An arginine on a helix of NiaR, a probable transcription repressor from Bacillota, marked one end of the binding site, its charge set beside a run of valines and alanines.

Target sequence: MNAAQRRECILTRLNSAGAPLSASTLAAELGVSRQIVVGDVALLRAGGAQIDATPRGYQLHPAEKGYTGILACVHCTQEEMRRELYTVVDQGGTVVDVAVENSLYGEIRATLNLCNRYDVDNFIRQAADAPESLLSRMTGGVHLHTLRCPDKDTFARIRDALEQQGLLYRKE

Starting binder, an 84-residue helical miniprotein: GEELRRLFREIREMMNDFKRRAPGMSEEELFAEWEQIKNEYFSKLDKIPLTKEEENEADRFFLALADEFFREYVLFKMREALRQ

Computed backbone of the complex, before any changes:
């Protein structure tokens, strides 16, 4: 069983469990060390898996209400990023996370939970903060956002607004 | 126990120092620093006898560190995308 298959087994086991499972329990079932399981859970979470780490062990987070959708976005400037994220939050959407590609780990996600312009501004400030000595020019960035909206119509309006602004990634 | 608390403080200081320096790092440097923090944590943790409760606590501590690292990596990618 390779590492990717082992991580799939962890998700399947957590999905079927009625109670939290400890790293020790999972390790015993999989025939690996506890440290390996903890590392696997870290990578699953980085890949977007909603695994809660409780004092009693790991469990999958319950599904959230509302509509959840994913958009592939592209922007080259702070202003484009601001317009994108403002469009989402101004229409009542929440930017749950951002996913980027890494050649070693594949898709890496970080939770953002941006609900308003204040949250967006703080995030953009952090994203723009870099010493000039390490600034290298890169053209365009494609990233994925998971959005949580009150309903599907809200998600569609956000998607259409971003498309009209030229901020959605179009696979050509 | 006290030995585990001391380890948590030491590793937290390493992580905080990493986060302060992360905006200036290359992709290679980010991952190298993360490997160093992971190795330091687990090598020292392995020498501490832990109760079952403490094992779970140590696991949650590591997951918090990992979440923080991957957030810094996402920020790095966003900074690269925002260059003008």
């Amino acid at each position: 069983m390779n590492a990717a298959q082992r991580r799939e087994c962890i998700l399947t086991r957590l999905n079927s469990a009625g109670a939290p499972l400890s790293a020790s329990t999972l390790a015993a079932e999989l025939g690996v060390s506890r440290q390996i399981v903890v590392g696997d859970v870290a990578l699953l979470r980085a890949g977007g898996a909603q695994i809660d780490a409780t004092p009693r062990g790991y469990q999958l987070h319950p599904a959230e209400k509302g509509y959840t959708g994913i958009l592939a976005c592209v922007h080259c400037t702070q202003e484009e990023m601001r317009r994108e994220l403002y469009t989402v939050v101004d229409q009542g959407g929440t930017v749950v996370d951002v996913a980027v590609e890494n050649s070693l780990y594949g898709e890496i996600r970080a939770t953002l939970n941006l609900c308003n312009r204040y949250d967006v501004d703080n995030f953009i400030r952090q994203a723009a903060d870099a010493p000039e000595s390490l600034l290298s020019r890169m053209t365009g960035g494609v990233h994925l956002h998971t959005l949580r909206c009150p309903d599907k119509d809200t998600f569609a309006r956000i998607r259409d607004a971003l498309e009209q602004q030229g901020l959605l990634y179009r696979k050509e | 126990g006290e030995e585990l608390r001391r380890l948590f403080r030491e590793i937290r200081e390493m992580m905080n120092d990493f986060k302060r320096r992360a905006p200036g790092m290359s992709e290679e440097e980010l991952f190298a620093e993360w490997e160093q923090i992971k190795n330091e944590y687990f090598s020292k943790l392995d020498k501490i006898p832990l109760t079952k409760e403490e094992e779970n606590e140590a696991d949650r501590f590591f997951l918090a560190l990992a979440d923080e690292f991957f957030r810094e990596y996402v920020l790095f990618k966003m900074r690269e995308a925002l260059r003008q």

All structures and binding outcomes described here were predictions, with no experimental measurements behind them.

That arginine, Arg34, formed a salt bridge with binder Asp59, while target Arg45 paired with binder Asp67. Both aspartates lay on the binder's third helix, which supplied most of the interface. Each mutant was made from, and compared with, the best design so far, termed the baseline.

Changing binder glutamate 27 to histidine and tyrosine 73 to threonine was predicted to be neutral, and the baseline stood. On the second helix, His27 preserved the hydrogen bond to target Asn102. Thr73 gave up the tyrosine's bond to Asn102 and most of its packing, but new contacts nearby, including binder Val74 against target Val100, may have compensated.

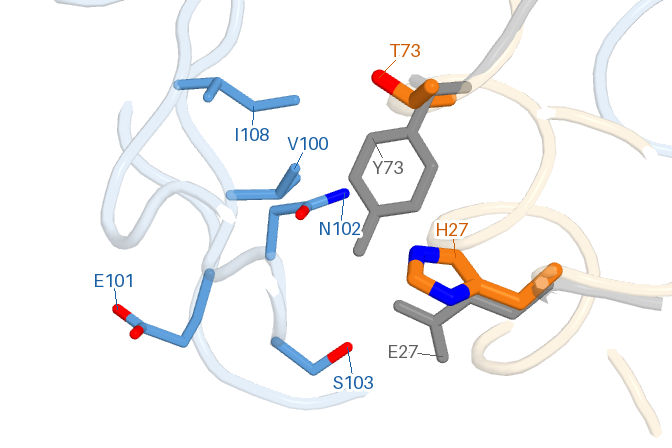
Tyrosine 73 to threonine and glutamate 27 to histidine, with old side chains gray, new ones orange, and target residues, including Val100, Asn102 and Ile108, blue. Only one of the repeated predictions is pictured each time, with dashes for its possible hydrogen bonds; a bond that most other predictions lack is treated as absent in the text.

The mutant combining serine 26 to leucine with glutamate 27 to glutamine scored level with the baseline and was not retained. The loop leucine only grazed target Leu134 and Arg137, while Gln27 lost the hydrogen bond to target Asn102. Either that bond contributed little or the two changes offset each other.

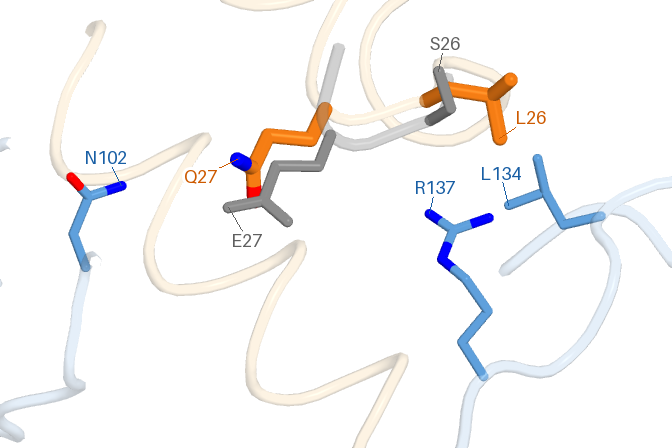
Glutamate 27 to glutamine and serine 26 to leucine, with target Asn102, Leu134 and Arg137.

Substituting arginine 79 to phenylalanine was predicted to strengthen binding, and this mutant became the baseline. Near the end of the third helix, the arginine had hydrogen-bonded to the backbone of target Gln126 and Asp129. The ring instead lay against target Met81, Phe123 and Ala127, suggesting that this patch favored nonpolar packing over those bonds.

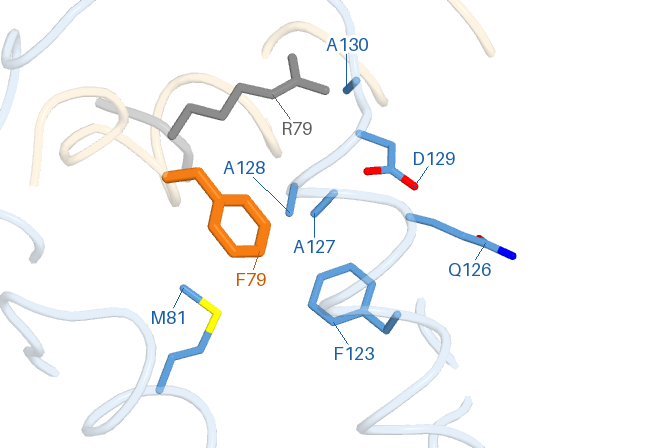
Arginine 79 to phenylalanine, with target Met81, Phe123, Gln126, Ala127 and Asp129.

With glutamate 55 changed to tyrosine, the modelled interface deteriorated. Both side chains rested against target Arg34 from the third helix, but tyrosine lacked the negative charge that probably complemented the arginine. Glutamate was kept.

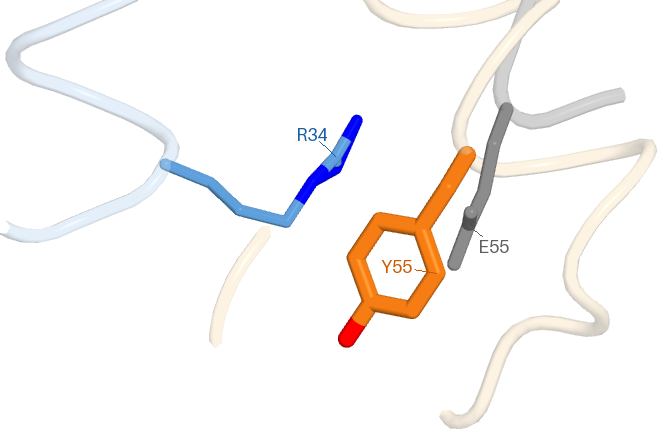
Glutamate 55 to tyrosine, beside target Arg34.

Proline 23 to isoleucine, in the first helix, made no appreciable difference to the prediction and was set aside. Its contact moved from target Leu134 to Ser133, apparently exchanging one peripheral interaction for another.

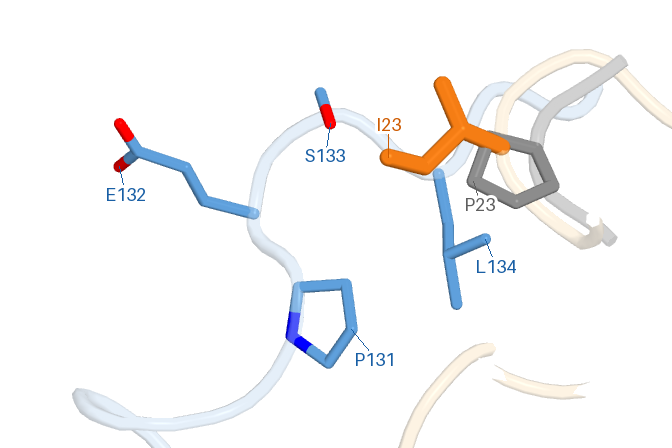
Proline 23 to isoleucine, with target Pro131 through Leu134.

Arginine 71 to isoleucine, together with phenylalanine 76 to arginine, came out behind in the prediction. Ile71 still touched target Ala110 but could not reproduce the hydrogen bond to the Thr111 backbone. Arg76 abandoned the phenylalanine's packing along target Ser133 to Ser136. Either loss could have been responsible, and neither substitution was kept.

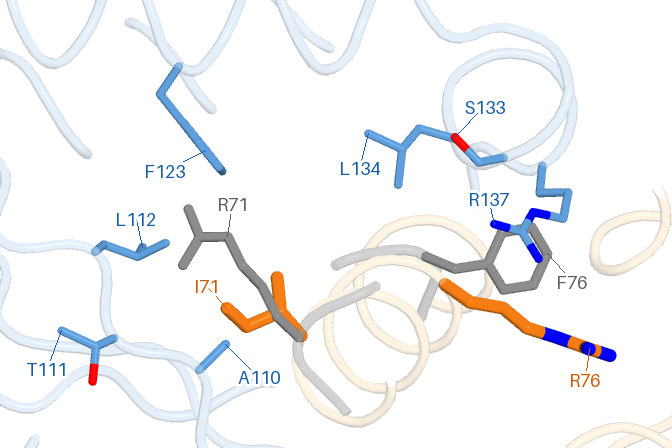
Phenylalanine 76 to arginine and arginine 71 to isoleucine, with target Ala110, Thr111, Ser133 and Leu134.

Phenylalanine 76 to histidine was predicted to be neutral, leaving the baseline unchanged. The smaller, polar ring remained against target Ser133 and Leu135 and hydrogen-bonded to both, the latter through its backbone. These bonds plausibly made up for the reduced packing.

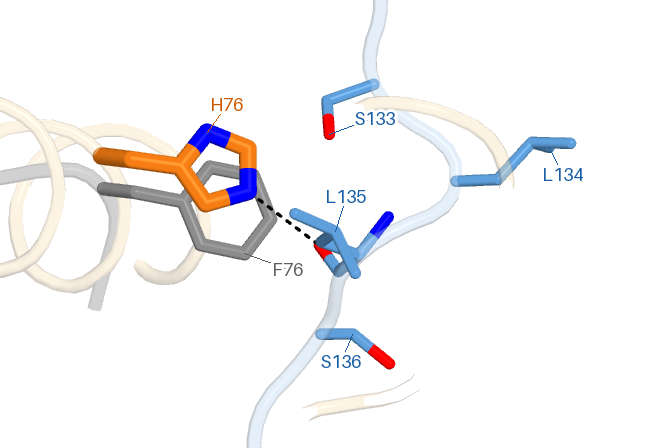
Phenylalanine 76 to histidine, alongside target Ser133 through Ser136.

A mutant carrying alanine 66 to leucine and methionine 78 to isoleucine scored far below the baseline. Leu66 pressed on target Ala42, which alanine had scarcely reached, whereas Ile78 largely lost the methionine's packing among target Met81, Val98 and Phe123. The binder also shifted on the target. Added bulk in mid-helix or the shorter, branched residue at 78 might have disturbed the fit, but their effects were not separated.

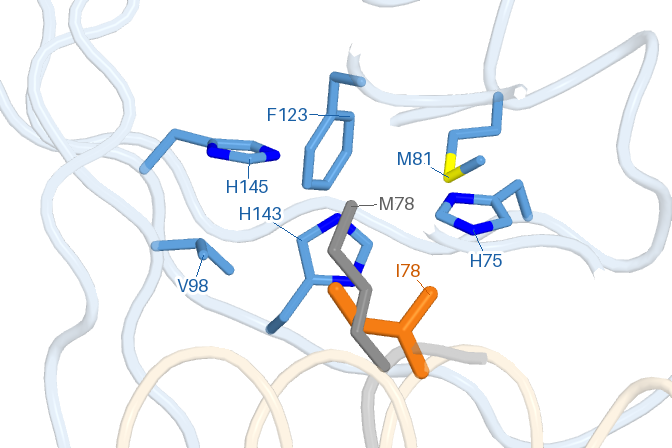
Methionine 78 to isoleucine, with target His75, Met81, Val98, Phe123 and His143.

Aspartate 59 to methionine was predicted to be strongly deleterious. Methionine maintained contact with target Val38 but forfeited the salt bridge to Arg34. Nonpolar packing alone therefore seemed a poor replacement for the charge pair.

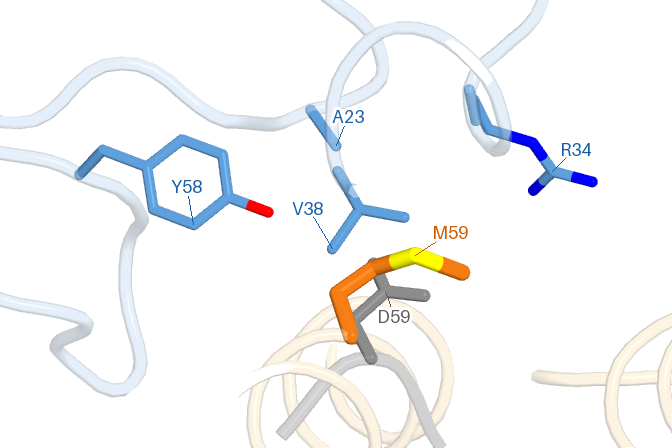
Aspartate 59 to methionine, with target Ala23, Arg34, Val38 and Tyr58.

Changing methionine 25 to valine and phenylalanine 42 to histidine was predicted to weaken binding. The loop methionine had only brushed target Leu135, and valine made no lasting contact. On the second helix, His42 stayed against target Gln35 but lost a backbone hydrogen bond to it, as well as the packing on Val38. Reduced cover of that valine was a plausible cause, although neither substitution was tested alone.

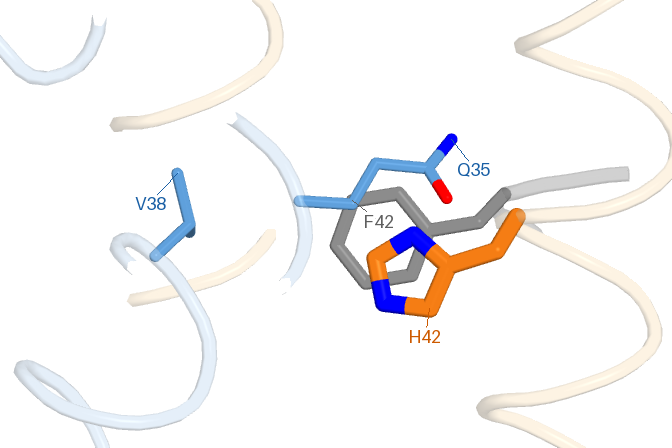
Phenylalanine 42 to histidine, beside target Gln35 and Val38.

Arginine 60 to lysine scored about the same as the baseline and was not adopted. The arginine had been only loosely associated with target Ala53, Thr54 and Pro55, and lysine, which conserved the charge, just reached Ala53. Little appeared to be at stake in the exchange.

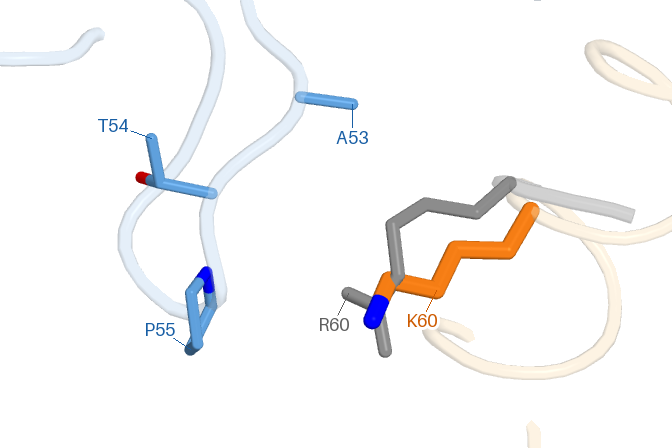
Arginine 60 to lysine, with target Ala53, Thr54 and Pro55.

The substitution of valine 74 to methionine came out behind in the prediction. Valine already fitted against the target strands bearing Val98, Val100, Ile108 and Ala110. Methionine added Ala99, but binder Phe76 and Phe79 lost contact with target Leu134 and Phe123, respectively. The longer side chain may have unsettled its neighbors in a space suited to a compact one.

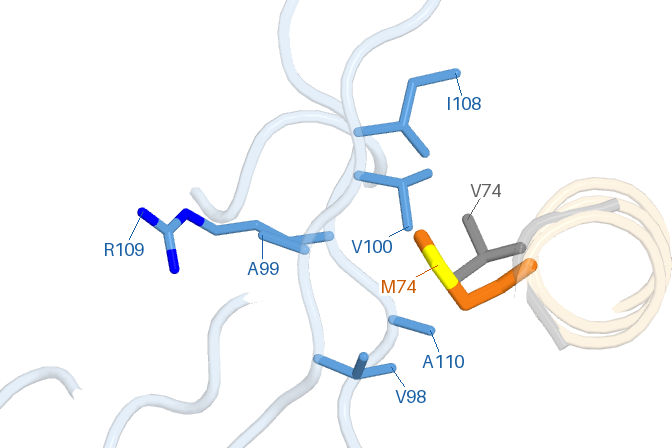
Valine 74 to methionine, with target Val98 through Val100 and Ile108 through Ala110.

When phenylalanine 42 was changed to tryptophan, the modelled interface improved, and the substitution joined Phe79 in the baseline. Tryptophan packed against target Gln35 and Val38, and binder Arg60 settled onto target Thr54 and Pro55. The backbone hydrogen bond to Gln35 disappeared, as it had with histidine, so a broad ring covering Val38 seemed to matter more than that bond.

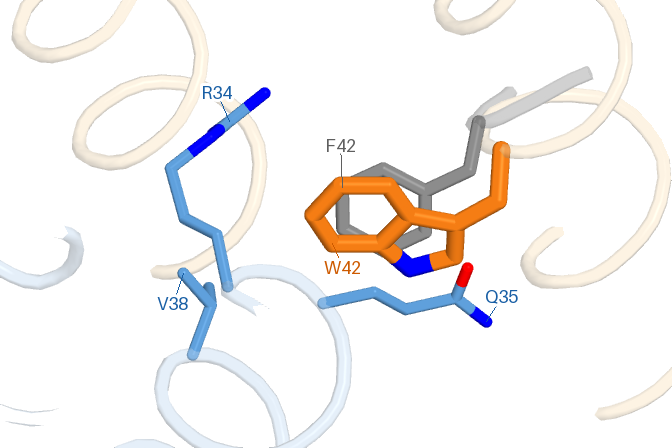
Phenylalanine 42 to tryptophan, with target Arg34, Gln35 and Val38.

Aspartate 67 to arginine, paired with phenylalanine 79 to isoleucine, scored far below the new baseline. The binder could not be placed reliably, so no new contacts could be assigned. Asp67 had formed a salt bridge with target Arg45, and reversing its charge probably introduced repulsion, though removing the ring from target Met81, Phe123 and Ala127 may also have contributed.

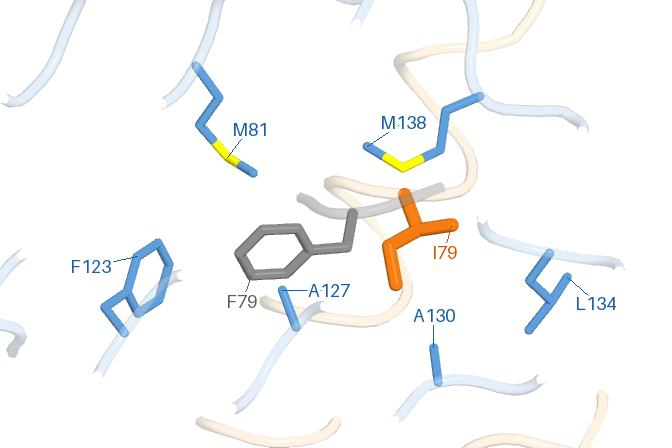
Phenylalanine 79 to isoleucine, with target Met81, Phe123 and Ala127.

Phenylalanine 76 to leucine with leucine 82 to methionine was predicted to be beneficial, and both were carried forward. By this stage Phe76 had no persistent target contact, and Leu76 made none either. In the terminal loop, Met82 gave up the leucine's packing on target Thr77 and Met81. The contacts did not explain the gain.

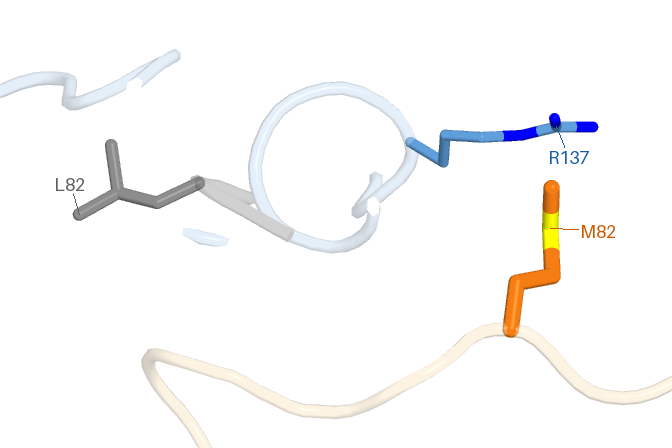
Leucine 82 to methionine near target Arg137, with the old binder superimposed on the new pose.

The modelled interface deteriorated sharply on changing aspartate 59 to threonine and phenylalanine 70 to tryptophan. No dependable arrangement of the complex emerged. Threonine could not supply the salt bridge to target Arg34, echoing the earlier methionine mutant. Tryptophan might also have crowded the space that Phe70 had filled among target Leu43, Ala46 and Ile108.

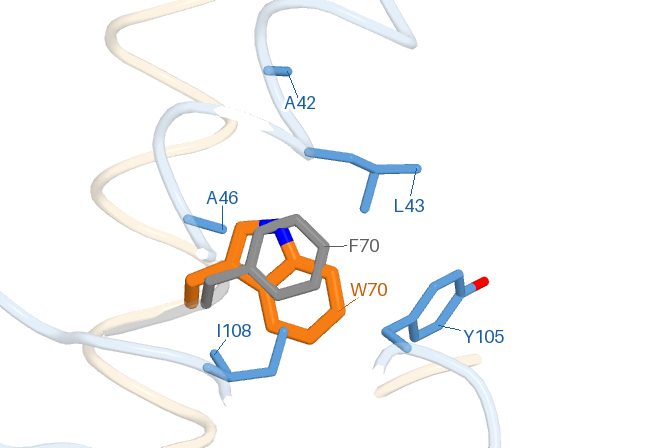
Phenylalanine 70 to tryptophan, with target Leu43, Ala46, Tyr105 and Ile108.

Asparagine 56 to phenylalanine, combined with the reversion of phenylalanine 79 to arginine, was predicted to weaken binding. Phe56 spread over target Ala53, Thr54 and Pro55, where asparagine had hardly engaged, but binder Arg60 lost contacts on the same patch. Arg79 kept the ring's contacts with target Ala127 and Ala130 and regained its bond to the Gln126 backbone. The result agreed with the earlier preference for phenylalanine at 79, although competition between positions 56 and 60 could have added to it.

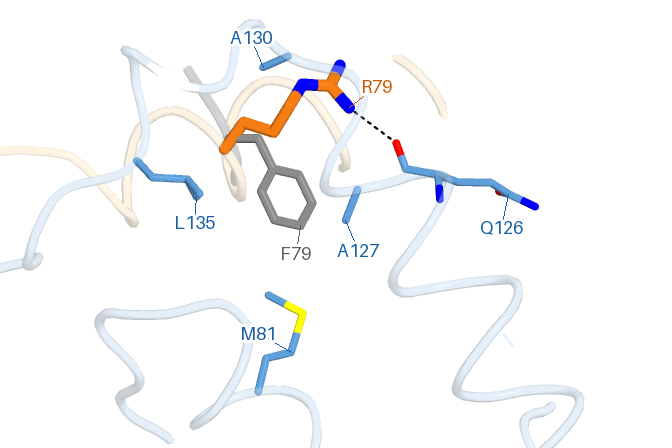
Phenylalanine 79 to arginine, with target Gln126, Ala127 and Ala130.

The best design overall carried phenylalanine 42 to tryptophan, phenylalanine 76 to leucine, arginine 79 to phenylalanine and leucine 82 to methionine. It came out far ahead of the starting binder in the prediction, with a confidently modelled interface.

Final sequence: GEELRRLFREIREMMNDFKRRAPGMSEEELFAEWEQIKNEYWSKLDKIPLTKEEENEADRFFLALADEFFREYVLLKMFEAMRQ

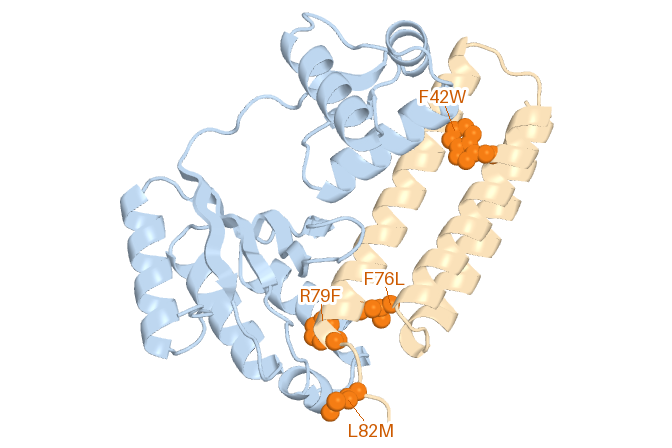
The final complex, with the target pale blue, the binder pale orange, and side chains that differ from the start as orange spheres.

Taken together, the predictions favored a helix presenting acidic residues to the target's arginines: Glu55 and Asp59 toward Arg34, and Asp67 toward Arg45. Nonpolar binder residues carried much of the rest, with Leu63 and Phe70 against the target helix, a compact Val74 on the strands, and a flexible Met78 reaching target Met81 and Val98. Large aromatic side chains were preferred at binder position 42, over target Val38, and at 79, near target Ala127. Binder positions 23, 26, 27, 60 and 73 tolerated the changes tried. The predictions argued against removing the acidic charges or lengthening residue 74 and, less certainly because the substitutions came in pairs, against reversing the charge at 67, adding bulk at 66 or 70, or shortening residue 78.